The target was a DUF6566 family protein from Burkholderia gladioli.

Target sequence: MTMSLKTHVDEFEGCEITVKLTQFSHGGKWTVEVAVSQGERRFPPFVDRDHSYATEDEARNAGVQIGRNLIRGINGK

Starting nanobody, numbered sequentially along its chain: EVQLVESGGGVVQPGGSLRLSCAASGSTVSGAVLAWYRQAPGKQRELVALILTSGIPLSADSVKGRFTISRVNAKDTVYLQMNSLRPEDTALYYCYMEREYRGKEEDYWGQGTLVTVSS

In silico complex, binder last:
Amino acid sequence: MTMSLKTHVDEFEGCEITVKLTQFSHGGKWTVEVAVSQGERRFPPFVDRDHSYATEDEARNAGVQIGRNLIRGINGK
Amino acid sequence: EVQLVESGGGVVQPGGSLRLSCAASGSTVSGAVLAWYRQAPGKQRELVALILTSGIPLSADSVKGRFTISRVNAKDTVYLQMNSLRPEDTALYYCYMEREYRGKEEDYWGQGTLVTVSS
């Protein structure tokens, strides 16, 4: 198996951001899937199938930005 | 004073297209987080499209392949190209910007532009 999967969890404005980072081959690019939950309430994930990131750190930072902006929609402020 | 002003909303038939514009005054859009949100009556505001600080444009799964966010830094303007519109896309669309200014994060919202998709 050549795929690598990493999970990063962050908290923002009372919500939990789960960033799933996937690298399909060693030294390859990373893709990002972001899910947000508020307590037991789960929201549809944000999956970017059209973009990949050169490094894990870039992918993680992108995922956190996505998650925070999803939360801004949910909280309305 | 920073202001975001949306335009381009209107009434369109299913399958039609619209291009929304958001002009920023008092700030550049370069390097900022830029987004479009929409809110239909009785529903939560939802993220539609986003430009990351890296400049990468992303669209939500519900509109992927149909809506595209872009920006023109020279005009300090962000756009939402909306194709293959459906009745469920009917909503008030808001422009959003988050910038870092003098070491502080500042966020700004437009007043919204209404998009109605009906036969």

All structures, and every verdict on whether a change helped, harmed or preserved binding, were computed rather than measured.

For binding to the target, valine in place of Ile56 in the binder's CDR2 was predicted to be detrimental. The isoleucine had rested against target His51 and Tyr53, and with valine no reliable complex emerged. The shorter side chain may have been unable to cover these two loop residues.

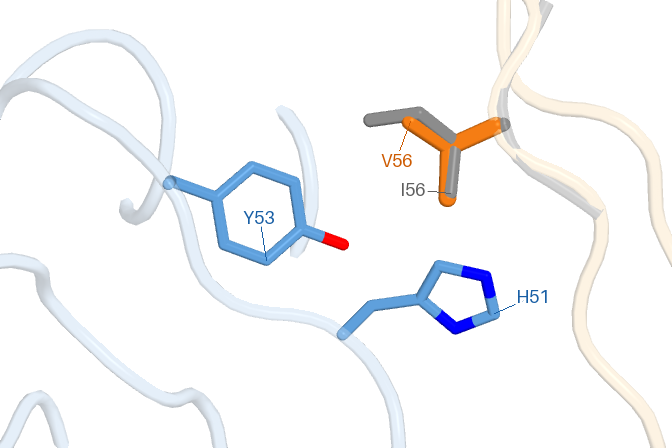
Valine in place of Ile56, with the old side chain gray, the new one orange, and target His51 and Tyr53 blue. Only one of the repeated predictions is pictured each time, with dashes for its possible hydrogen bonds; the description keeps to bonds found in a majority of the models.

The starting design was next modified through asparagine in place of Val33, aspartate in place of Thr53, arginine in place of Ile56 and phenylalanine in place of Glu98, and its predicted affinity fell. Thr53 had hydrogen-bonded to target Gln65, and Glu98 had formed a salt bridge with target Arg72. The variant could not be placed with confidence, nor could any single change be blamed.

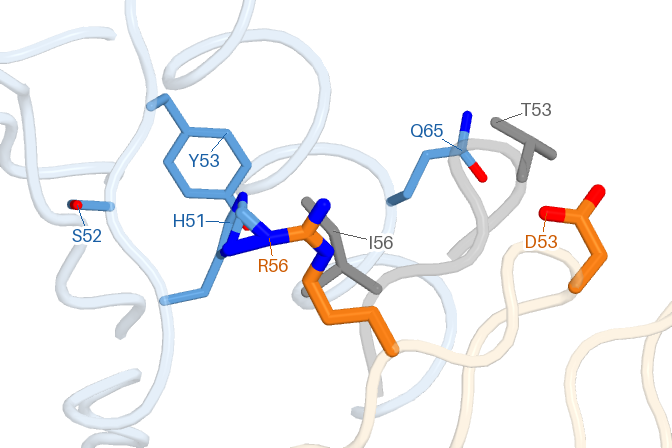
Arginine in place of Ile56 and aspartate in place of Thr53, beside target His51, Ser52, Tyr53 and Gln65.

Here threonine in place of Leu52 lowered predicted binding. This CDR2 leucine had lain against target Tyr53, Ala62 and Gln65, spanning loop and helix. The variant found no convincing position, perhaps because a small, polar side chain offered too little surface to bury there.

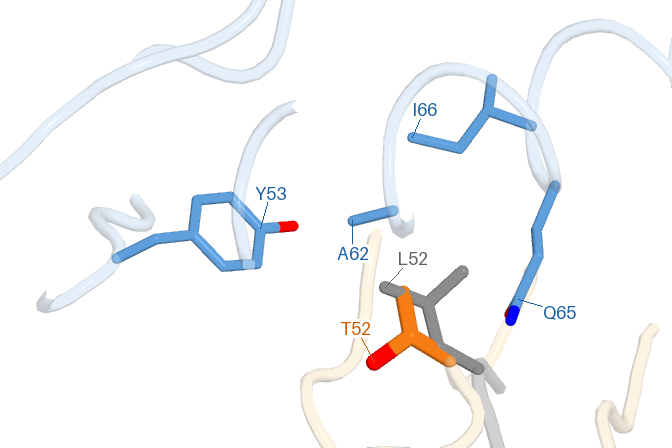
Threonine in place of Leu52, with target Tyr53, Ala62, Gln65 and Ile66.

Together, glycine in place of Leu50, asparagine in place of Leu58, isoleucine in place of Tyr96 and aspartate in place of Glu98 were expected to leave binding about as it was. The binder sat differently, however. The old residues had engaged a surface including target Ile66 and Arg72, whereas Ile96 and Asp98 met target Met3, and Gly50 and Asn58 grazed target Phe24. The tie thus said little about the original site, and the starting design remained the incumbent.

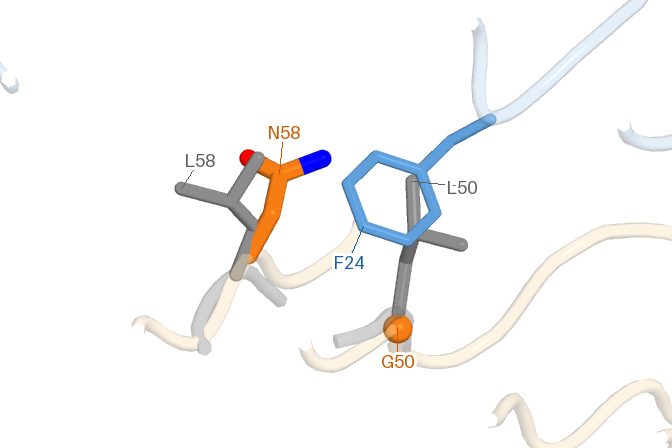
Asparagine in place of Leu58 and glycine in place of Leu50 near target Phe24, with the old binder laid onto the new pose.

A step combining leucine in place of Val33, asparagine in place of Leu52, glutamate in place of Leu58 and aspartate in place of Ser59 was computed to be detrimental. Leu58 had nestled among target Phe46, His51 and Ile66. Making both CDR2 leucines polar plausibly cost hydrophobic contact, but there was no dependable structure to check, and the changes could not be separated.

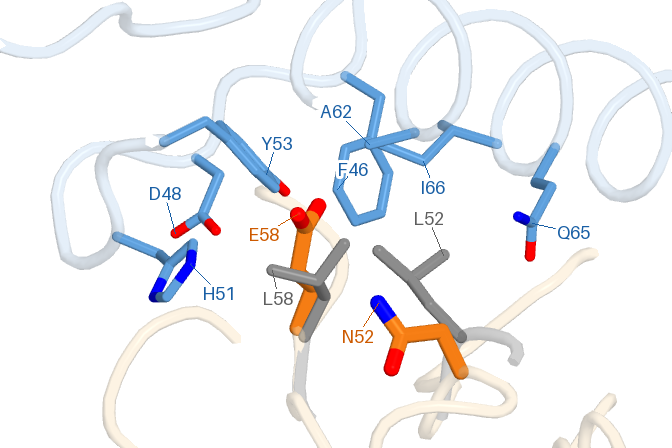
Glutamate in place of Leu58 and asparagine in place of Leu52, overlaid on the earlier pose near target Phe46, His51, Tyr53 and Ile66.

When the binder was modified through asparagine in place of Ala32, its modelled affinity fell. This CDR1 alanine had made no lasting contact with the target, and the variant's placement was uncertain, so the contacts did not explain the loss.

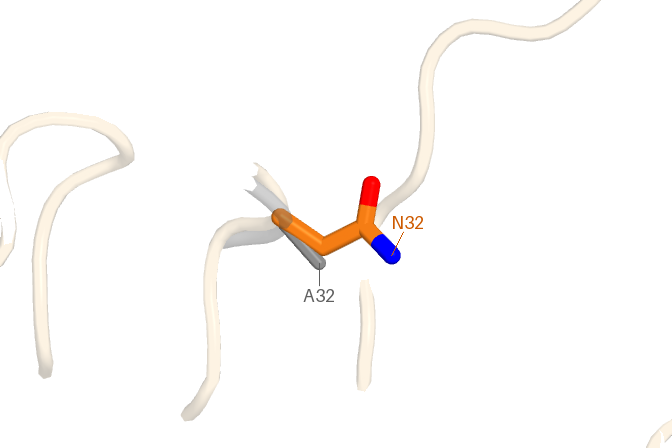
Asparagine in place of Ala32, overlaid on the earlier pose, with no target residue near enough to draw.

Serine in place of Thr53 lowered computed binding. The CDR2 threonine had pressed against target Gln65 and hydrogen-bonded to it through both backbone and side chain. Serine kept a hydroxyl yet gave no reliable complex, suggesting that threonine's methyl group supplied packing or oriented the hydroxyl.

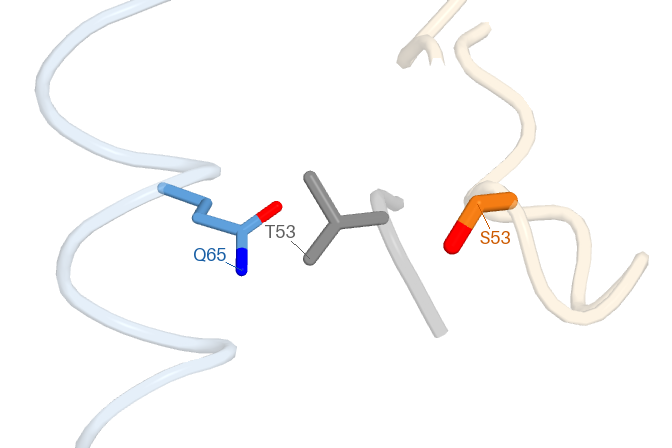
Serine in place of Thr53, overlaid on the earlier pose beside target Gln65.

Arginine in place of Thr53 was expected to weaken binding as well. No trustworthy arrangement was found. Although arginine can donate hydrogen bonds, its long, flexible side chain probably could not reproduce threonine's close fit to target Gln65.

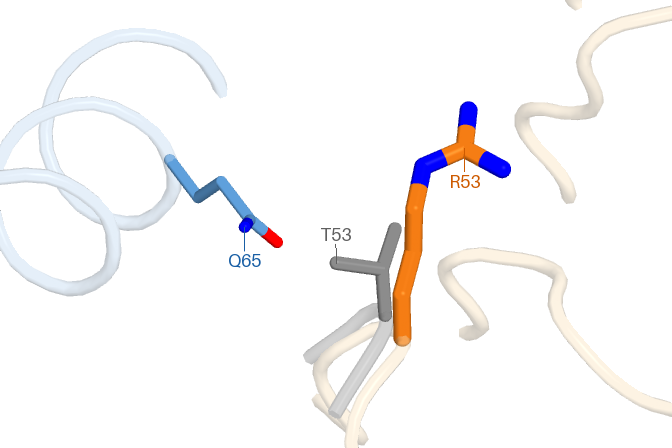
Arginine in place of Thr53, overlaid on the earlier pose beside target Gln65.

For binding to the target, phenylalanine in place of Tyr96 was predicted to be beneficial, and this variant became the incumbent. The CDR3 ring still lay against target Arg72, although its hydrogen bond disappeared with the hydroxyl. Meanwhile, binder Asp107 gained a salt bridge to that arginine. The ring appeared to be the useful part of the tyrosine.

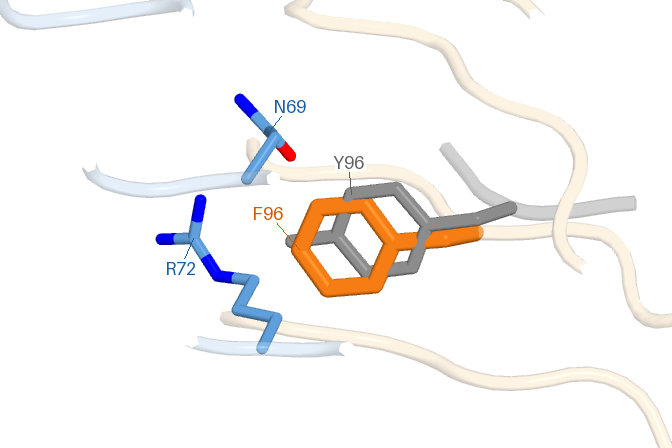
Phenylalanine in place of Tyr96, with target Asn69 and Arg72.

The new incumbent was modified through valine in place of Asp107, also in CDR3, and its predicted affinity rose sharply. The aspartate had paired with target Arg72 but had also sat near the negative charge of target Glu13. Valine only brushed the arginine, so relief of repulsion, or a lower cost of shedding water, may have outweighed the lost salt bridge. Val107 was carried forward with Phe96.

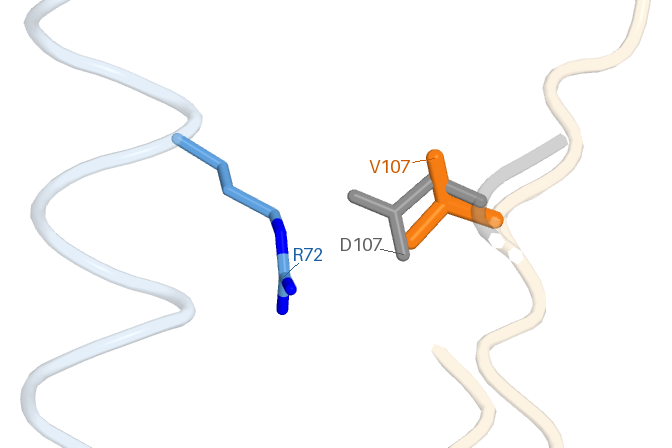
Valine in place of Asp107, beside target Arg72.

Here asparagine in place of Leu58 lowered modelled binding. Leucine had reached target Phe46, His51 and Ile66, whereas asparagine retained only the contact with Phe46. The polar amide seemed a poorer cover for this largely nonpolar patch.

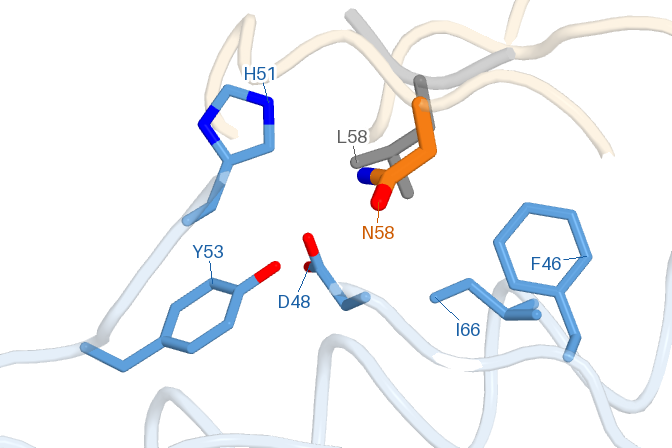
Asparagine in place of Leu58, with target Phe46, Asp48, His51, Tyr53 and Ile66.

Together, asparagine in place of Ala32, leucine in place of Ile56, asparagine in place of Leu58 and leucine in place of Glu105 were expected to improve binding, and all four entered the incumbent. Asn32 made no stable contact, Leu56 stayed against target His51 and Tyr53, and Asn58 now hydrogen-bonded to target Asp48 while touching Phe46. In CDR3, Leu105 packed along target Arg68, whose salt bridge passed from binder Glu105 to Glu98. Binder Val33 also settled against target Gln65, while binder Leu50 lost touch with target Asn69.

No single change could take the credit. Both asparagines had been unfavorable alone, so either their effects depended on context or the other changes outweighed them.

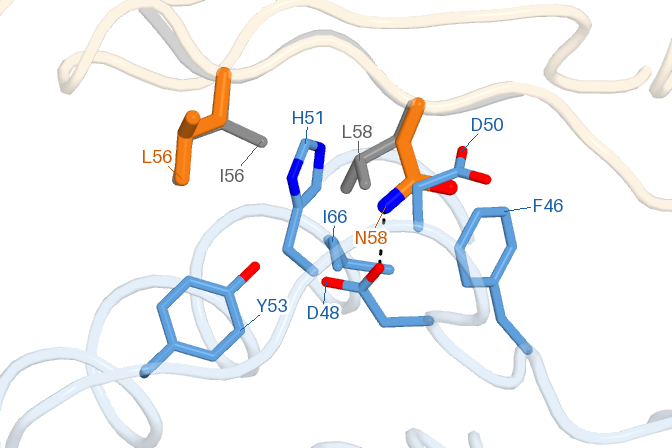
Asparagine in place of Leu58 and leucine in place of Ile56, near target Phe46, Asp48, His51 and Tyr53.

Phenylalanine in place of Leu56 was computed to be detrimental to binding. The ring met target His51 and Tyr53 as leucine had, but binder Asn58 lost its hydrogen bond to target Asp48. The added bulk may have disturbed the neighboring stretch of CDR2.

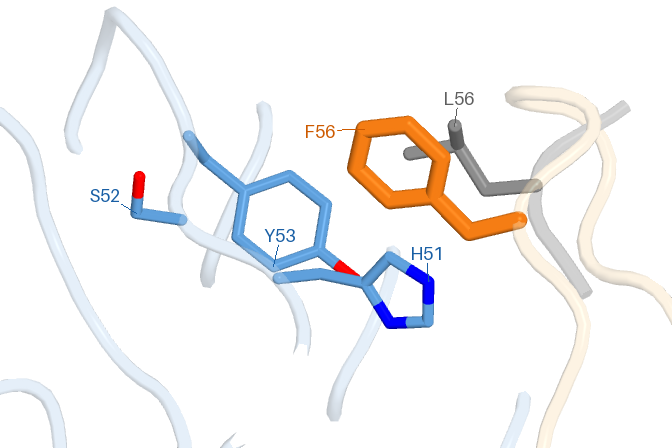
Phenylalanine in place of Leu56, with target His51, Ser52 and Tyr53.

The binder was then modified through tyrosine in place of Leu50, isoleucine in place of Leu56, aspartate in place of Asn58 and glycine in place of Leu105, and its predicted affinity fell steeply. It adopted another pose, with position 50 moving from target Ile66 to Phe24, and position 56 from target His51 and Tyr53 to Val47. Binder Asp58 and Gly105 made no persistent contacts. The step did not reveal which change drove the shift.

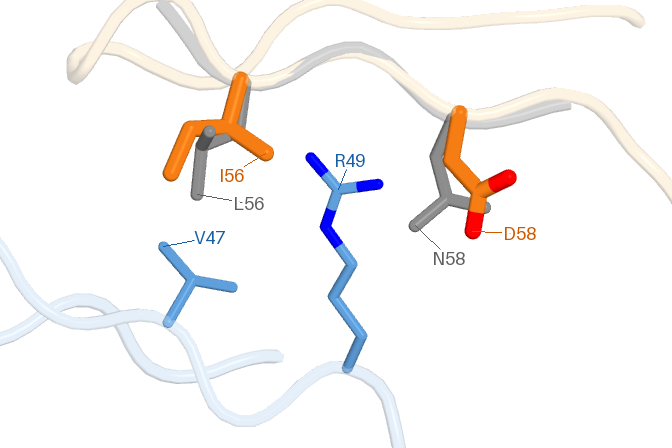
Isoleucine in place of Leu56 and aspartate in place of Asn58 near target Val47 and Arg49, with the old binder laid onto the new pose.

Here glycine in place of Leu50 greatly lowered predicted binding. The CDR2 leucine had leaned on Ile66 in the target's helix, and without it no well-defined complex formed. Glycine probably left a gap and loosened the backbone. Its earlier appearance in a neutral step had involved other changes and a different pose.

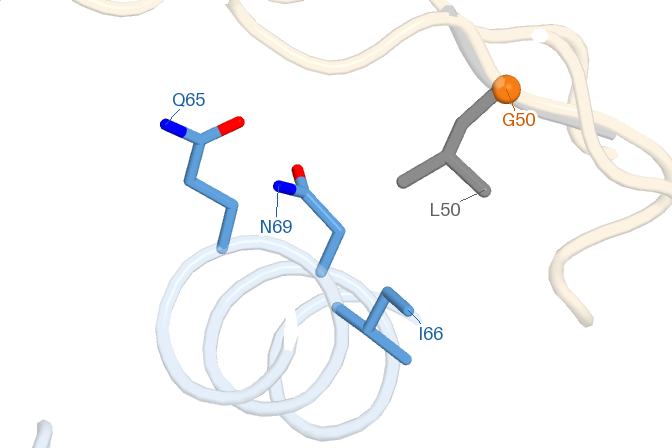
Glycine in place of Leu50, overlaid on the earlier pose near target Gln65, Ile66 and Asn69.

Methionine in place of Leu50, aspartate in place of Thr53, alanine in place of Ser59 and isoleucine in place of Val107 were expected to weaken binding greatly. Met50 reached target Asn69 as well as Ile66, Asp53 preserved the bonds to target Gln65, and binder positions 59 and 107 remained marginal. Elsewhere, binder Val33 parted from target Gln65, and binder Glu98 and Leu105 both lost target Arg68. These indirect losses may have mattered, but could not be traced to one change.

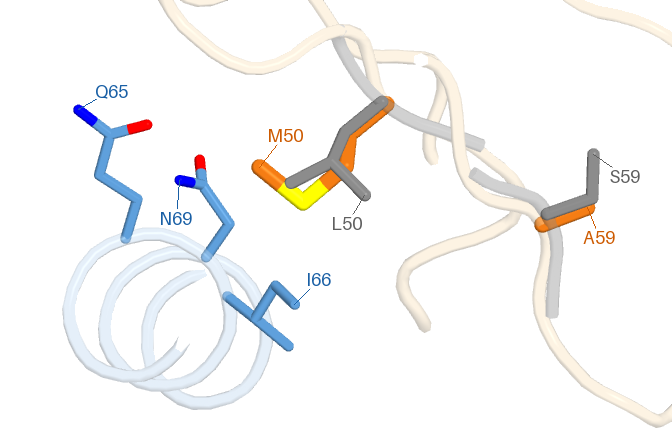
Methionine in place of Leu50 and alanine in place of Ser59, with target Gln65, Ile66 and Asn69.

For binding to the target, arginine in place of Phe96 was predicted to be strongly detrimental. The ring had supported target Arg72, and the variant had no credible bound position. Removing that surface while setting one positive charge against another was a likely cause.

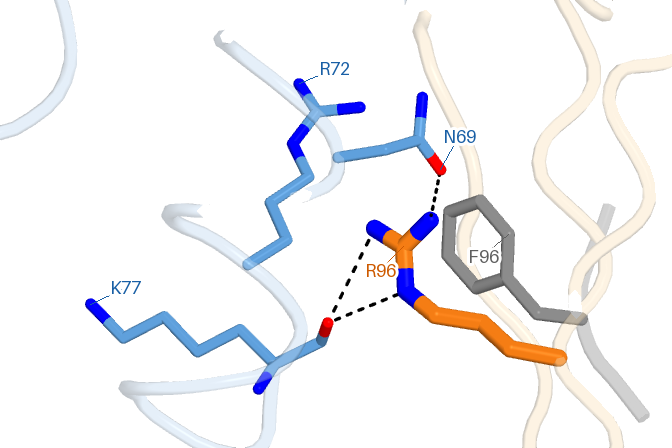
Arginine in place of Phe96, with target Asn69, Arg72 and Lys77.

With lysine in place of Leu56, the binder's computed affinity fell. Lysine still lay along target His51 and Tyr53 and added a salt bridge to target Glu58, while binder Arg45 gained contact with target Gly73. The contacts alone did not explain the decline, though partly burying a charge may have cost more than the bridge returned.

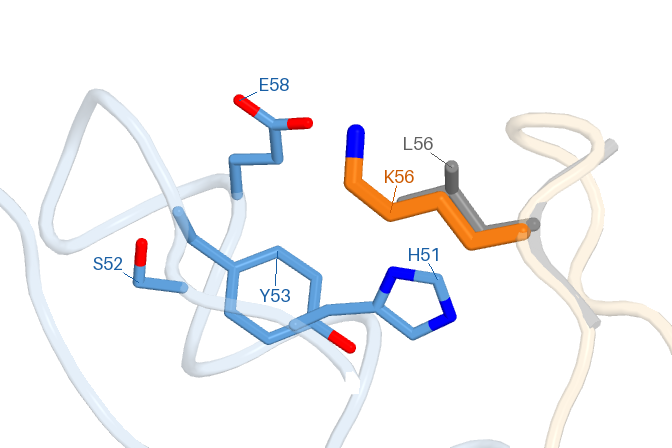
Lysine in place of Leu56, with target His51, Ser52, Tyr53 and Glu58.

Here phenylalanine in place of Leu56, arginine in place of Pro57, asparagine in place of Ser59 and tyrosine in place of Leu105 sharply lowered modelled binding. The backbone of Pro57 had hydrogen-bonded to target His51, and Leu105 had covered target Arg68. No reliable structure showed what became of these contacts. Phe56 had been unfavorable alone, but its share of this larger loss was unknown.

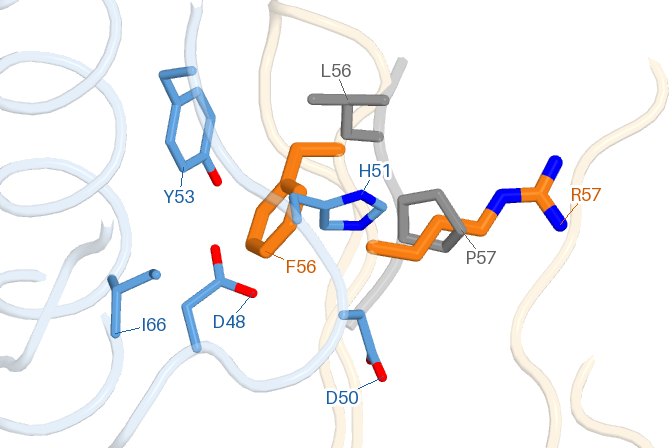
Phenylalanine in place of Leu56 and arginine in place of Pro57, overlaid on the earlier pose near target Asp48, Asp50, His51 and Tyr53.

The best design overall carried Asn32, Leu56, Asn58, Phe96, Leu105 and Val107. It was predicted to bind far better than the starting nanobody, and its interface was modelled with confidence.

Final sequence: EVQLVESGGGVVQPGGSLRLSCAASGSTVSGNVLAWYRQAPGKQRELVALILTSGLPNSADSVKGRFTISRVNAKDTVYLQMNSLRPEDTALYYCFMEREYRGKLEVYWGQGTLVTVSS

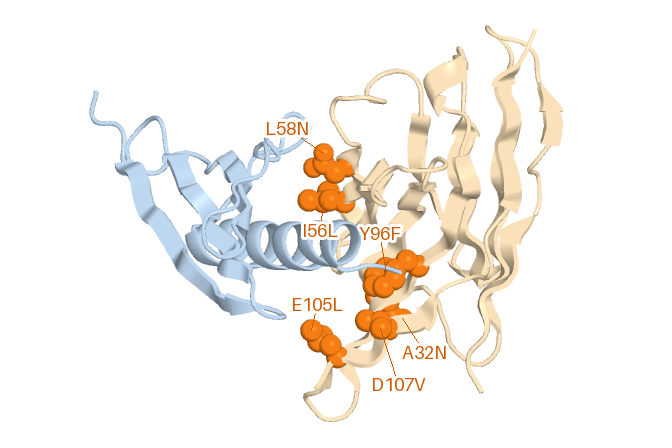
The whole final complex, with the target pale blue, the binder pale orange, and side chains that differ from the start as orange spheres.

The predictions favored a binder that covered the target's helix from Ala62 to Ile74 and the adjoining loop from Phe46 to Tyr53. In CDR2, this meant leucines at 50 and 52, threonine at 53 for target Gln65, and leucine or isoleucine at 56 for target His51 and Tyr53. At binder position 58, leucine was preferred in isolation, and asparagine was retained only in a combination where it reached target Asp48. In CDR3, the favored arrangement set Phe96 against target Arg72 and Leu105 against target Arg68, with Glu98 pairing with both arginines and an uncharged valine at 107. Binder framework residues Tyr37, Gln44, Arg45 and Leu47 held the end of the helix, while Asp61 and Lys64 formed salt bridges with target Arg49 and Asp50, although none was varied.

At this site, the predictions argued against glycine at binder position 50, a small polar residue at 52, serine or arginine at 53, and a shorter, aromatic or positively charged side chain at 56. They also disfavored a positive charge at 96 and a negative one at 107. Where the two were compared directly, a suitably sized nonpolar side chain was favored over an extra salt bridge.